# A nanobody against a PemK/MazF family toxin

The surface covered by this nanobody consisted of short stretches of strand and their neighbouring loops, with nonpolar side chains lying among aspartates and arginines. It belonged to a PemK/MazF family toxin from a type II toxin-antitoxin system of the Terrabacteria group. All structures and effects on binding described here were computed rather than measured.

Target sequence: MVTAATPAHGELWHYLPTIAGREKPSSLGGDRVLIVSRTAANAILPTVLAVPVELTPKMPGLAVPFSDADPLPGLSAVVYRITPVYRPWLQDRIGVVSESTLRQVVGALVGLVAPDTVISPER

Starting nanobody: EVQLVESGGGLVQPGGSLTLSCAASGFTNSNYLMAWYRQAPGKKRELVAYIFISGRIDYMKSVKGRFTISRDNAKNSVYLQMNSLRAEDTAVYYCAATNPSSHPLYWGQGTLVTVSS

Predicted structure:
């Protein structure tokens, strides 16, 4: 059952995963995720689609960096690690990323899942 | 008018300690995520630690266990206690504030920390 406020598209959250209903050992602050699924879907489903947000991504050239317009400049959205996140694992809302950053993240996601062959309708 | 004013920087020997302070005015810091960033010469600015409105704290891996961020709401101030300082901690340290409900990111002017033998 989900009773928390609905996570919105473009929001940055702390999250704390649990295993079998128990919290994992505490770390200061836990992990961070950027919500990329639509707010309307997030309101209905027990999970959201989210992208990990990391300070030192393993492949920084494949990550979308946050700018000074974002809540925590210097972090990066690791788009290729998109994952479902159980809504009760979301703890604190950190903020909302800029439209520019969100557009880059969504564009990178589309690039990962676009058809290998695209037929243009321009003719 | 929103202002963040850092103080407490200086020259310190390796293994030494410093306490940085960030005095906030023009807003109540308990409604903001407060962070410390640092920028070493020739490097990009990097997040060191932050404290969220709920009190949740996170640190970059290289400072965890050595640095402690804290908040004093009565003084509208945020602190960074730096222990076991190393040469790689040499940088200008900036206080930053962001509001989860809006996007304004405010920066202080910075305070220099030099760790040198």
């Amino acid at each position: 059952m989900v009773t928390a406020a609905t996570p919105a598209h473009g929001e940055l959250w702390h999250y704390l995963p649990t295993i079998a209903g128990r919290e994992k050992p505490s770390s200061l602050g836990g992990d961070r995720v950027l919500i990329v699924s639509r707010t309307a879907a997030n309101a209905i489903l027990p999970t959201v689609l989210a992208v990990p947000v990391e300070l030192t991504p393993k492949m920084p050239g494949l990550a979308v960096p946050f700018s000074d317009a974002d809540p925590l400049p210097g972090l990066s959205a690791v788009v290729y690690r998109i994952t479902p996140v159980y809504r009760p694992w979301l703890q604190d809302r950190i903020g909302v990323v800029s439209e520019s950053t969100l557009r880059q993240v969504v564009g990178a996601l589309v690039g990962l899942v676009a058809p290998d062959t695209v037929i243009s309708p321009e003719r | 008018e929103v202002q963040l004013v850092e103080s407490g920087g200086g020259l310190v020997q390796p293994g030494g300690s410093l306490t940085l302070s960030c005095a906030a005015s023009g807003f109540t810091n308990s409604n903001y995520l407060m962070a410390w960033y640092r920028q070493a010469p020739g490097k990009k600015r990097e997040l060191v630690a932050y404290i969220f409105i709920s009190g949740r704290i996170d640190y970059m891996k290289s400072v965890k266990g050595r640095f402690t961020i804290s908040r004093d709401n009565a003084k509208n101030s945020v602190y960074l206690q730096m222990n076991s300082l190393r040469a790689e901690d040499t940088a200008v340290y900036y206080c930053a504030a962001t509001n989860p409900s809006s996007h304004p990111l405010y920066w202080g002017q910075g305070t220099l920390v030099t760790v040198s033998s």

Numbering runs sequentially along each chain, without an antibody scheme. Every change was made in the binder, on the best design so far, called the baseline.

## CDR3 and the middle of CDR2

Consider His103Ile in CDR3, which greatly worsened predicted binding. The histidine had rested against target Val96 and hydrogen-bonded to its backbone. An isoleucine side chain cannot make that bond, and its branched shape may have fitted poorly, but the design could not be placed reliably enough to tell.

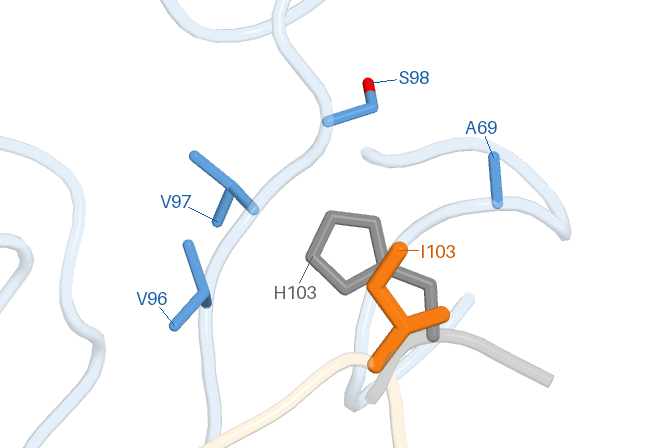
His103Ile near target Ala69 and Val96, with the old side chain in gray, the new one in orange and target residues in blue. Only one of the repeated predictions is pictured each time, with dashes for its possible hydrogen bonds; the discussion ignores those that don't recur across predictions.

In the Phe52Leu design, predicted binding was much stronger than in the baseline. This CDR2 phenylalanine had touched target His14, Asp92, Arg93 and Ile94, whereas leucine kept only Asp92 and Ile94. Binder Tyr50 gained a hydrogen bond to target Arg32 and binder Arg56 packed against target Asp92, although binder Arg45 lost its salt bridge to target Asp68. The smaller side chain probably let its neighbours settle closer. This design became the baseline.

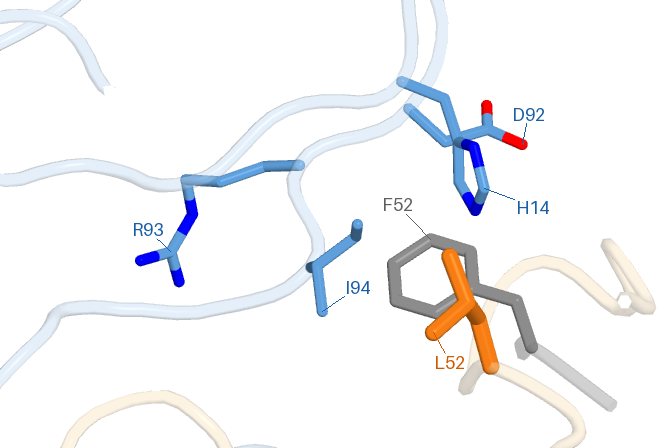
Phe52Leu beside target His14, Asp92, Arg93 and Ile94.

All told, the His103Ser design was predicted to bind about as well as the baseline, and was not kept. The histidine now lay against target Ala69, while serine found no lasting partner. The ring therefore seemed dispensable, at least alongside binder Leu52.

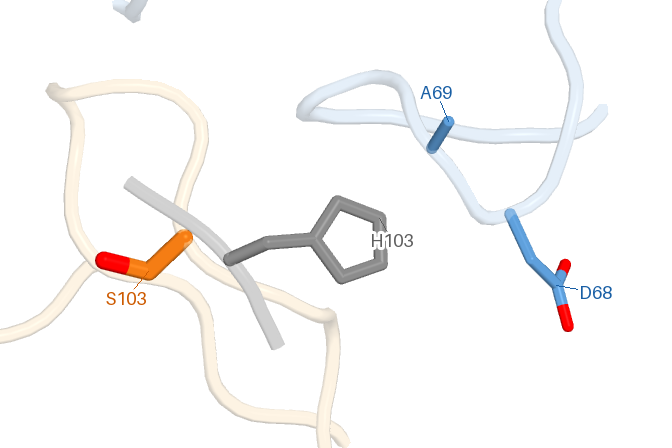
His103Ser near target Asp68 and Ala69.

Pairing Ser54Gly in CDR2 with Leu105Ile in CDR3 left predicted binding about the same. Glycine gave up the hydrogen bond to target Asp92, while isoleucine kept the contact with target Pro73 and added Asp68. The effects may have been small or may have cancelled, and neither change was retained.

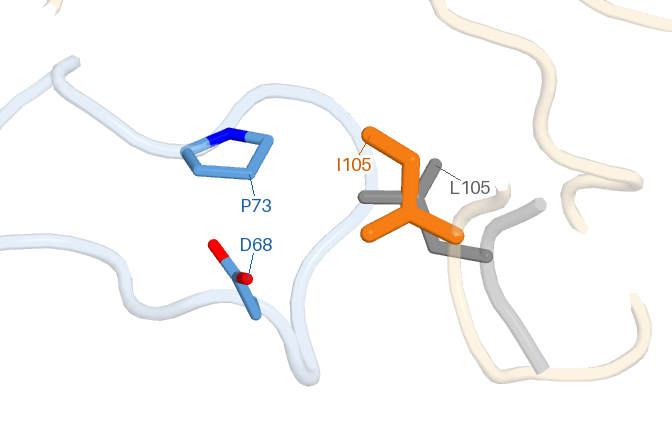
Leu105Ile beside target Asp68 and Pro73.

## CDR1 and CDR2 around target His14, Leu72 and Ile94

With Tyr50Leu in CDR2, the modelled hold on the target was far weaker, and no dependable binding position emerged. Tyrosine had packed against target His14 and Leu72 and hydrogen-bonded to target His14 and Arg32. Leucine offers neither a flat ring nor a hydroxyl, which likely explained the loss.

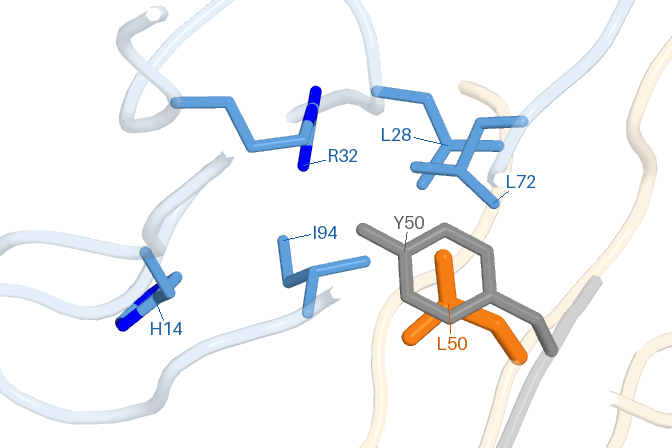
Tyr50Leu among target His14, Arg32 and Leu72.

Overall, the Leu33Ile design was expected to bind much like the baseline, which stayed in place. This CDR1 side chain moved from target Leu72 to Ile94, and binder His103 regained its hydrogen bond to the backbone of target Val96. One nonpolar contact apparently stood in for another.

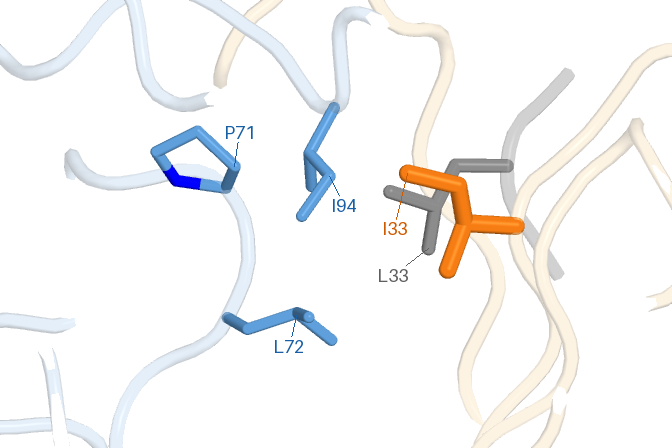
Leu33Ile near target Pro71, Leu72 and Ile94.

Take Tyr50Asn with Asp58Thr, which sharply worsened predicted binding and left the complex uncertain. Asparagine is polar but much shorter than tyrosine. Threonine could not reproduce the salt bridge to target Arg32 made by binder Asp58, which had also touched target His14. Losing the tyrosine may have been enough, but the two CDR2 changes were not separated.

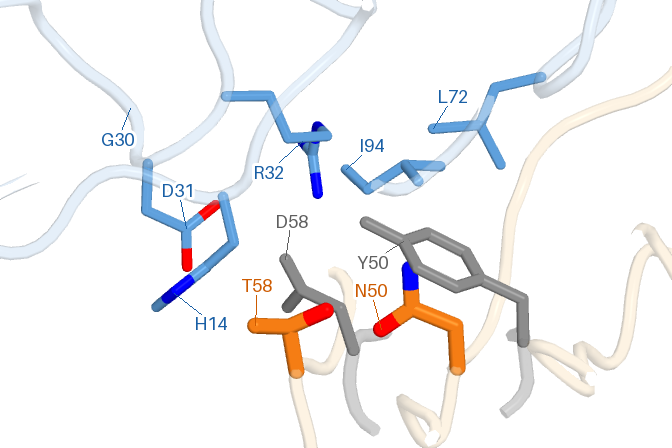
Tyr50Asn and Asp58Thr near target His14, Arg32 and Leu72.

In the Leu52Asn design, computed binding was about as strong as in the baseline. Packing against target Asp92 and Ile94 gave way to hydrogen bonds with target Asp92 and the Arg93 backbone. Since polar and nonpolar residues served equally, modest size seemed to matter more than chemistry here. Leucine was retained.

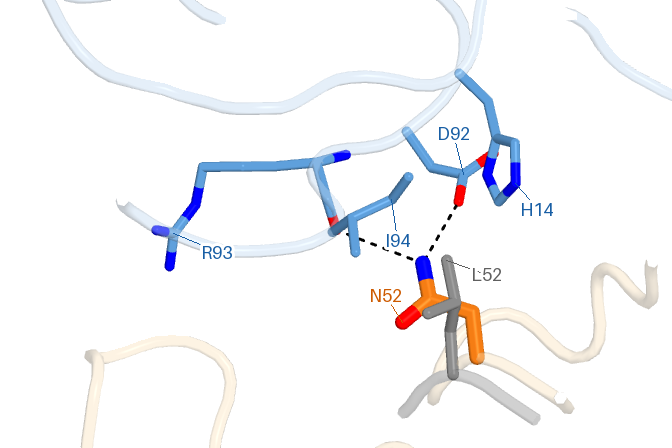
Leu52Asn beside target Asp92, Arg93 and Ile94.

Taken together, Leu52Tyr and Ser54His gave much weaker predicted binding, with no trustworthy placement on the target. Two rings replaced the leucine against target Asp92 and Ile94 and the serine bonded to that same aspartate. Crowding would agree with the earlier benefit of removing phenylalanine, although neither change could be blamed alone.

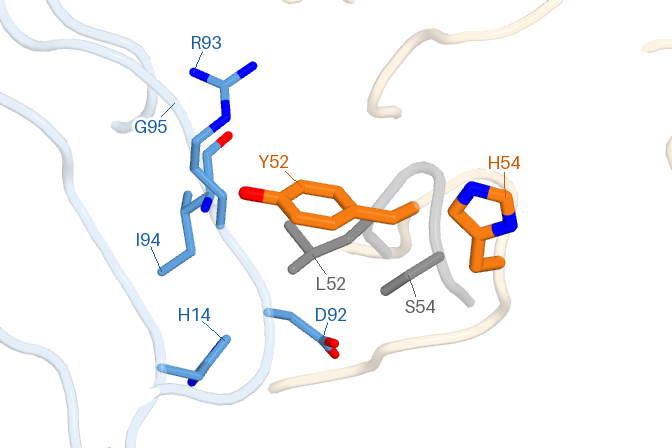
Leu52Tyr and Ser54His laid onto the earlier design's pose, near target His14, Asp92 and Ile94.

## The CDRs along the target's strands

Consider Pro100Met in CDR3, which worsened predicted binding. Proline had made a backbone-to-backbone hydrogen bond with target Val96. Methionine instead lay against target Ile94 and Gly95, and a restored salt bridge from binder Arg45 to target Asp68 did not compensate. Proline's rigidity may have held the loop in a suitable shape.

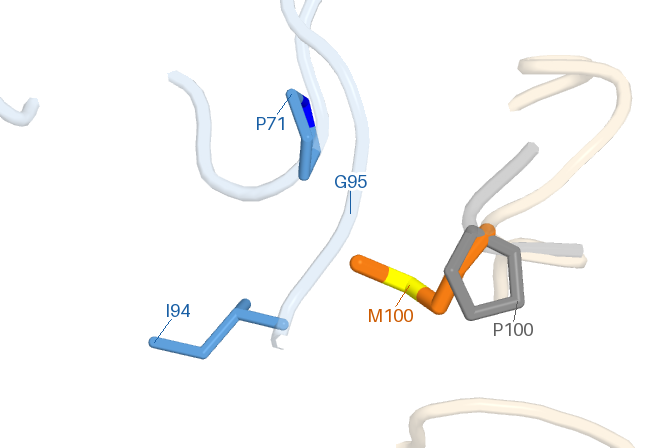
Pro100Met near target Pro71, Ile94 and Gly95.

In the Tyr50Met design, the predicted association was far weaker than in the baseline, and the binder's position was unresolved. A flexible, nonpolar chain apparently could not replace the ring against target His14 and Leu72 together with the hydrogen bonds to target His14 and Arg32.

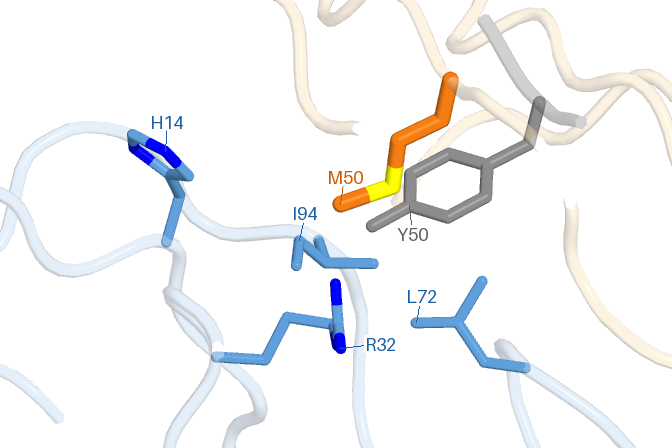
Tyr50Met among target His14, Arg32, Leu72 and Ile94.

On balance, the design with Asp58Gln and Ser101Thr was predicted to bind no differently, and was set aside. Glutamine stayed against target His14 without the salt bridge to target Arg32, and threonine in CDR3 lost serine's hydrogen bond to target Arg93. Either those bonds mattered little, or the renewed pairing of binder Arg45 with target Asp68 offset them.

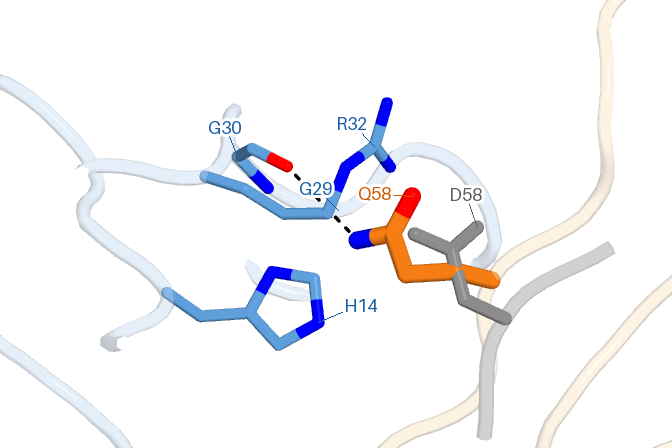
Asp58Gln near target His14 and Arg32.

Next came Ser101Leu, which weakened modelled binding. Leucine only grazed target Arg93 and Val96, where serine had hydrogen-bonded to the arginine, although binder His103 recovered its bond to the target Val96 backbone. As threonine had lost the same bond without evident cost, a larger, greasy group beside a charge was the likelier problem.

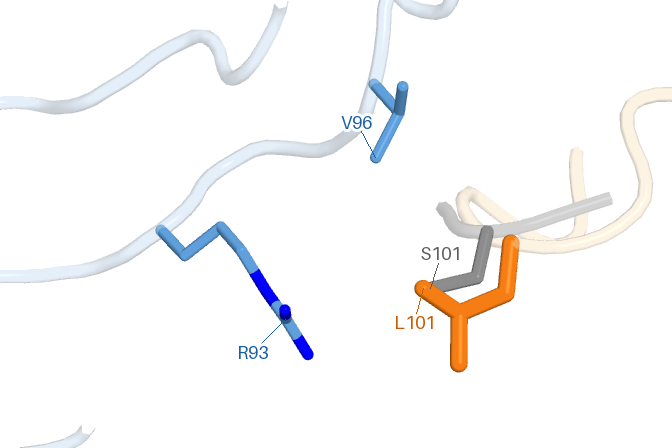
Ser101Leu beside target Arg93 and Val96.

With Leu33Met and Pro100Met combined, predicted binding fell far below the baseline. Binder Met33 still touched target Leu72, while binder Met100 traded the backbone bond with target Val96 for packing and a backbone hydrogen bond at target Arg93. The drop exceeded that of Pro100Met alone, suggesting that both changes contributed.

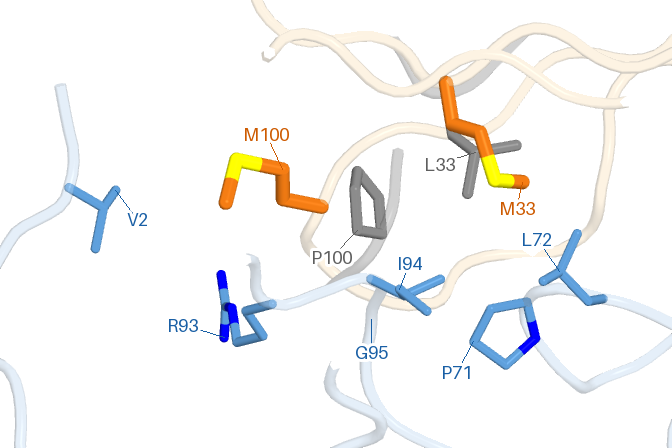
Leu33Met and Pro100Met near target Leu72, Arg93 and Ile94.

All told, the Leu33Val design roughly matched the baseline in predicted binding, and was not adopted. The shorter side chain left target Leu72 and merely brushed Ile94. Binder Tyr50 lost its contacts with target His14, and binder Pro100 its bond to target Val96. The contacts did not explain why these losses were tolerated.

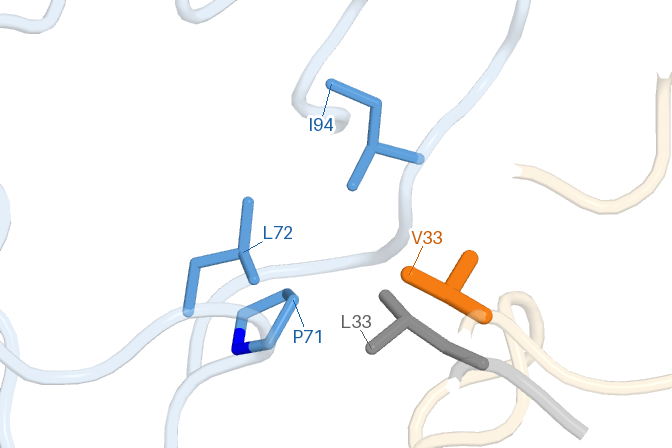
Leu33Val near target Pro71, Leu72 and Ile94.

Take Leu33Met alone, which reduced predicted binding. Methionine touched target Leu72 as leucine had, but binder Tyr50 lost its hydrogen bond to target Arg32. The longer, unbranched chain may have disturbed the tyrosine in a way that the branched ones did not.

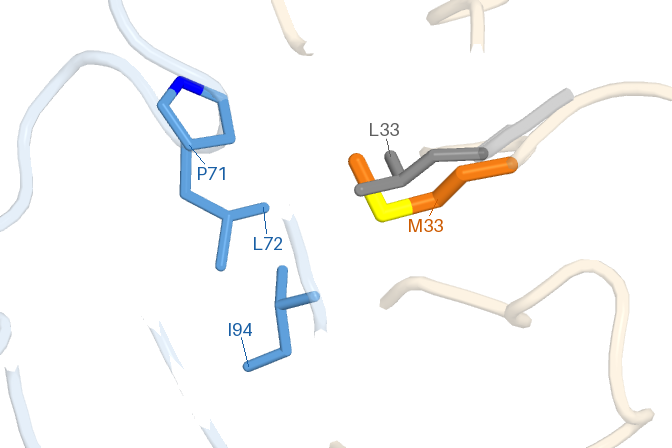
Leu33Met near target Pro71, Leu72 and Ile94.

In the design with Ser101Asp and Ser102Thr, predicted binding was stronger than in the baseline. Aspartate turned the hydrogen bond with target Arg93 into a salt bridge, while binder position 102 had no stable contact before or after. Binder His103 also gained a hydrogen bond to the target Val96 backbone, and binder Trp107 one to target Asp68. Charge pairing was a plausible cause, but neither change was tested alone. Both entered the baseline.

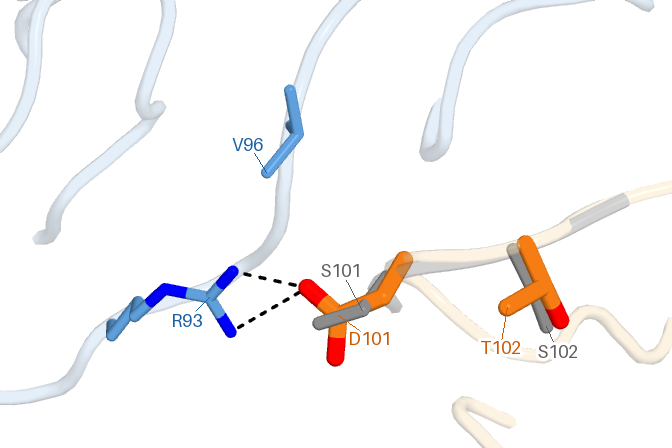
Ser101Asp and Ser102Thr beside target Arg93 and Val96.

## The target loop from Asp68 to Pro73

Overall, the Thr98Arg design was expected to bind more weakly. This CDR3 threonine had rested on target Pro71. Arginine kept that contact and hydrogen-bonded to the backbone of target Asp68, Ala69 and Asp70, but the bonds just gained by binder His103 and Trp107 disappeared. The long side chain seemed to win its contacts at its neighbours' expense.

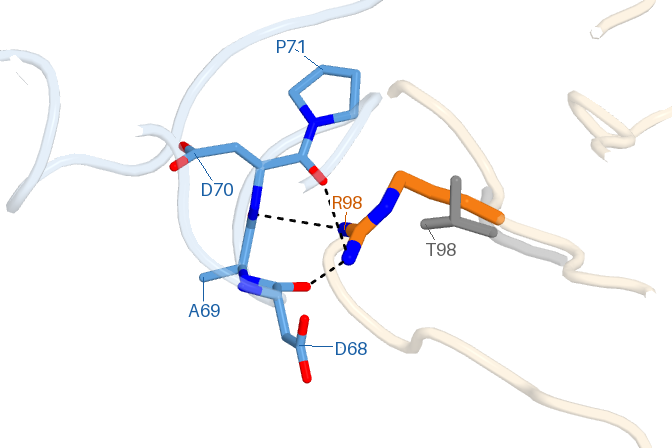
Thr98Arg beside target Asp68, Ala69, Asp70 and Pro71.

Consider Leu33Ile with Thr98Arg, which also worsened predicted binding. Isoleucine again shifted from target Leu72 to Ile94, and arginine touched target Pro71 while bonding to the backbone of target Asp68 and Asp70. Binder Tyr50 and Asp58 both lost contact with target His14. Judging from the single changes, arginine was the more probable cause.

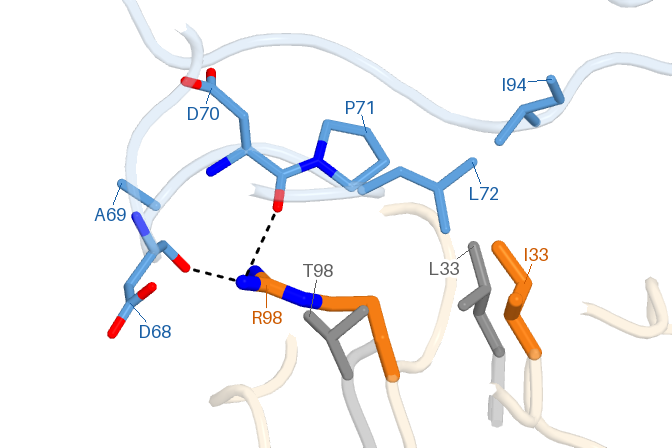
Leu33Ile and Thr98Arg near target Asp68, Asp70, Pro71, Leu72 and Ile94.

## The whole interface

The best design carried Phe52Leu, Ser101Asp and Ser102Thr. It was predicted to bind far better than the starting nanobody, with moderate confidence in the modelled interface.

Final nanobody: EVQLVESGGGLVQPGGSLTLSCAASGFTNSNYLMAWYRQAPGKKRELVAYILISGRIDYMKSVKGRFTISRDNAKNSVYLQMNSLRAEDTAVYYCAATNPDTHPLYWGQGTLVTVSS

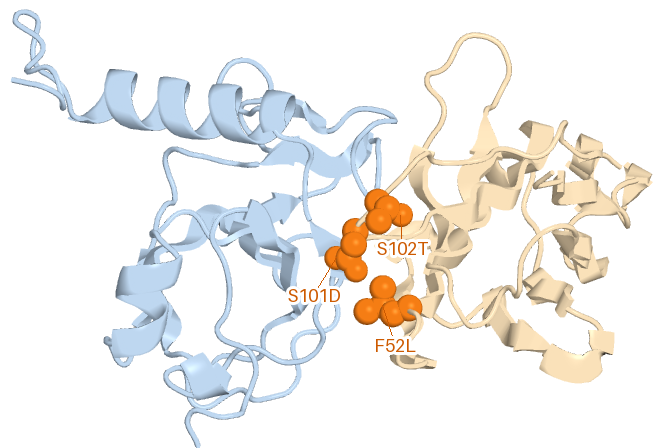
The final complex, with the target in pale blue, the binder in pale orange and the side chains that differ from the start as orange spheres.

The predictions favored a binder built around Tyr50, whose ring and hydroxyl spanned target His14, Arg32 and Leu72. Around it they preferred a medium-sized leucine or asparagine at 52 and a branched nonpolar residue at 33. In CDR3 they favored threonine at 98, proline at 100, and the Asp101 and Thr102 pair, which set a negative charge against target Arg93. Binder positions 54, 58 and 105 tolerated some substitution in paired changes, and 103 accepted serine.

The predictions argued most consistently against replacing binder Tyr50. They also disfavored aromatic bulk at 52, methionine at 33 or 100, arginine at 98, leucine at 101 and, in the starting design, isoleucine at 103.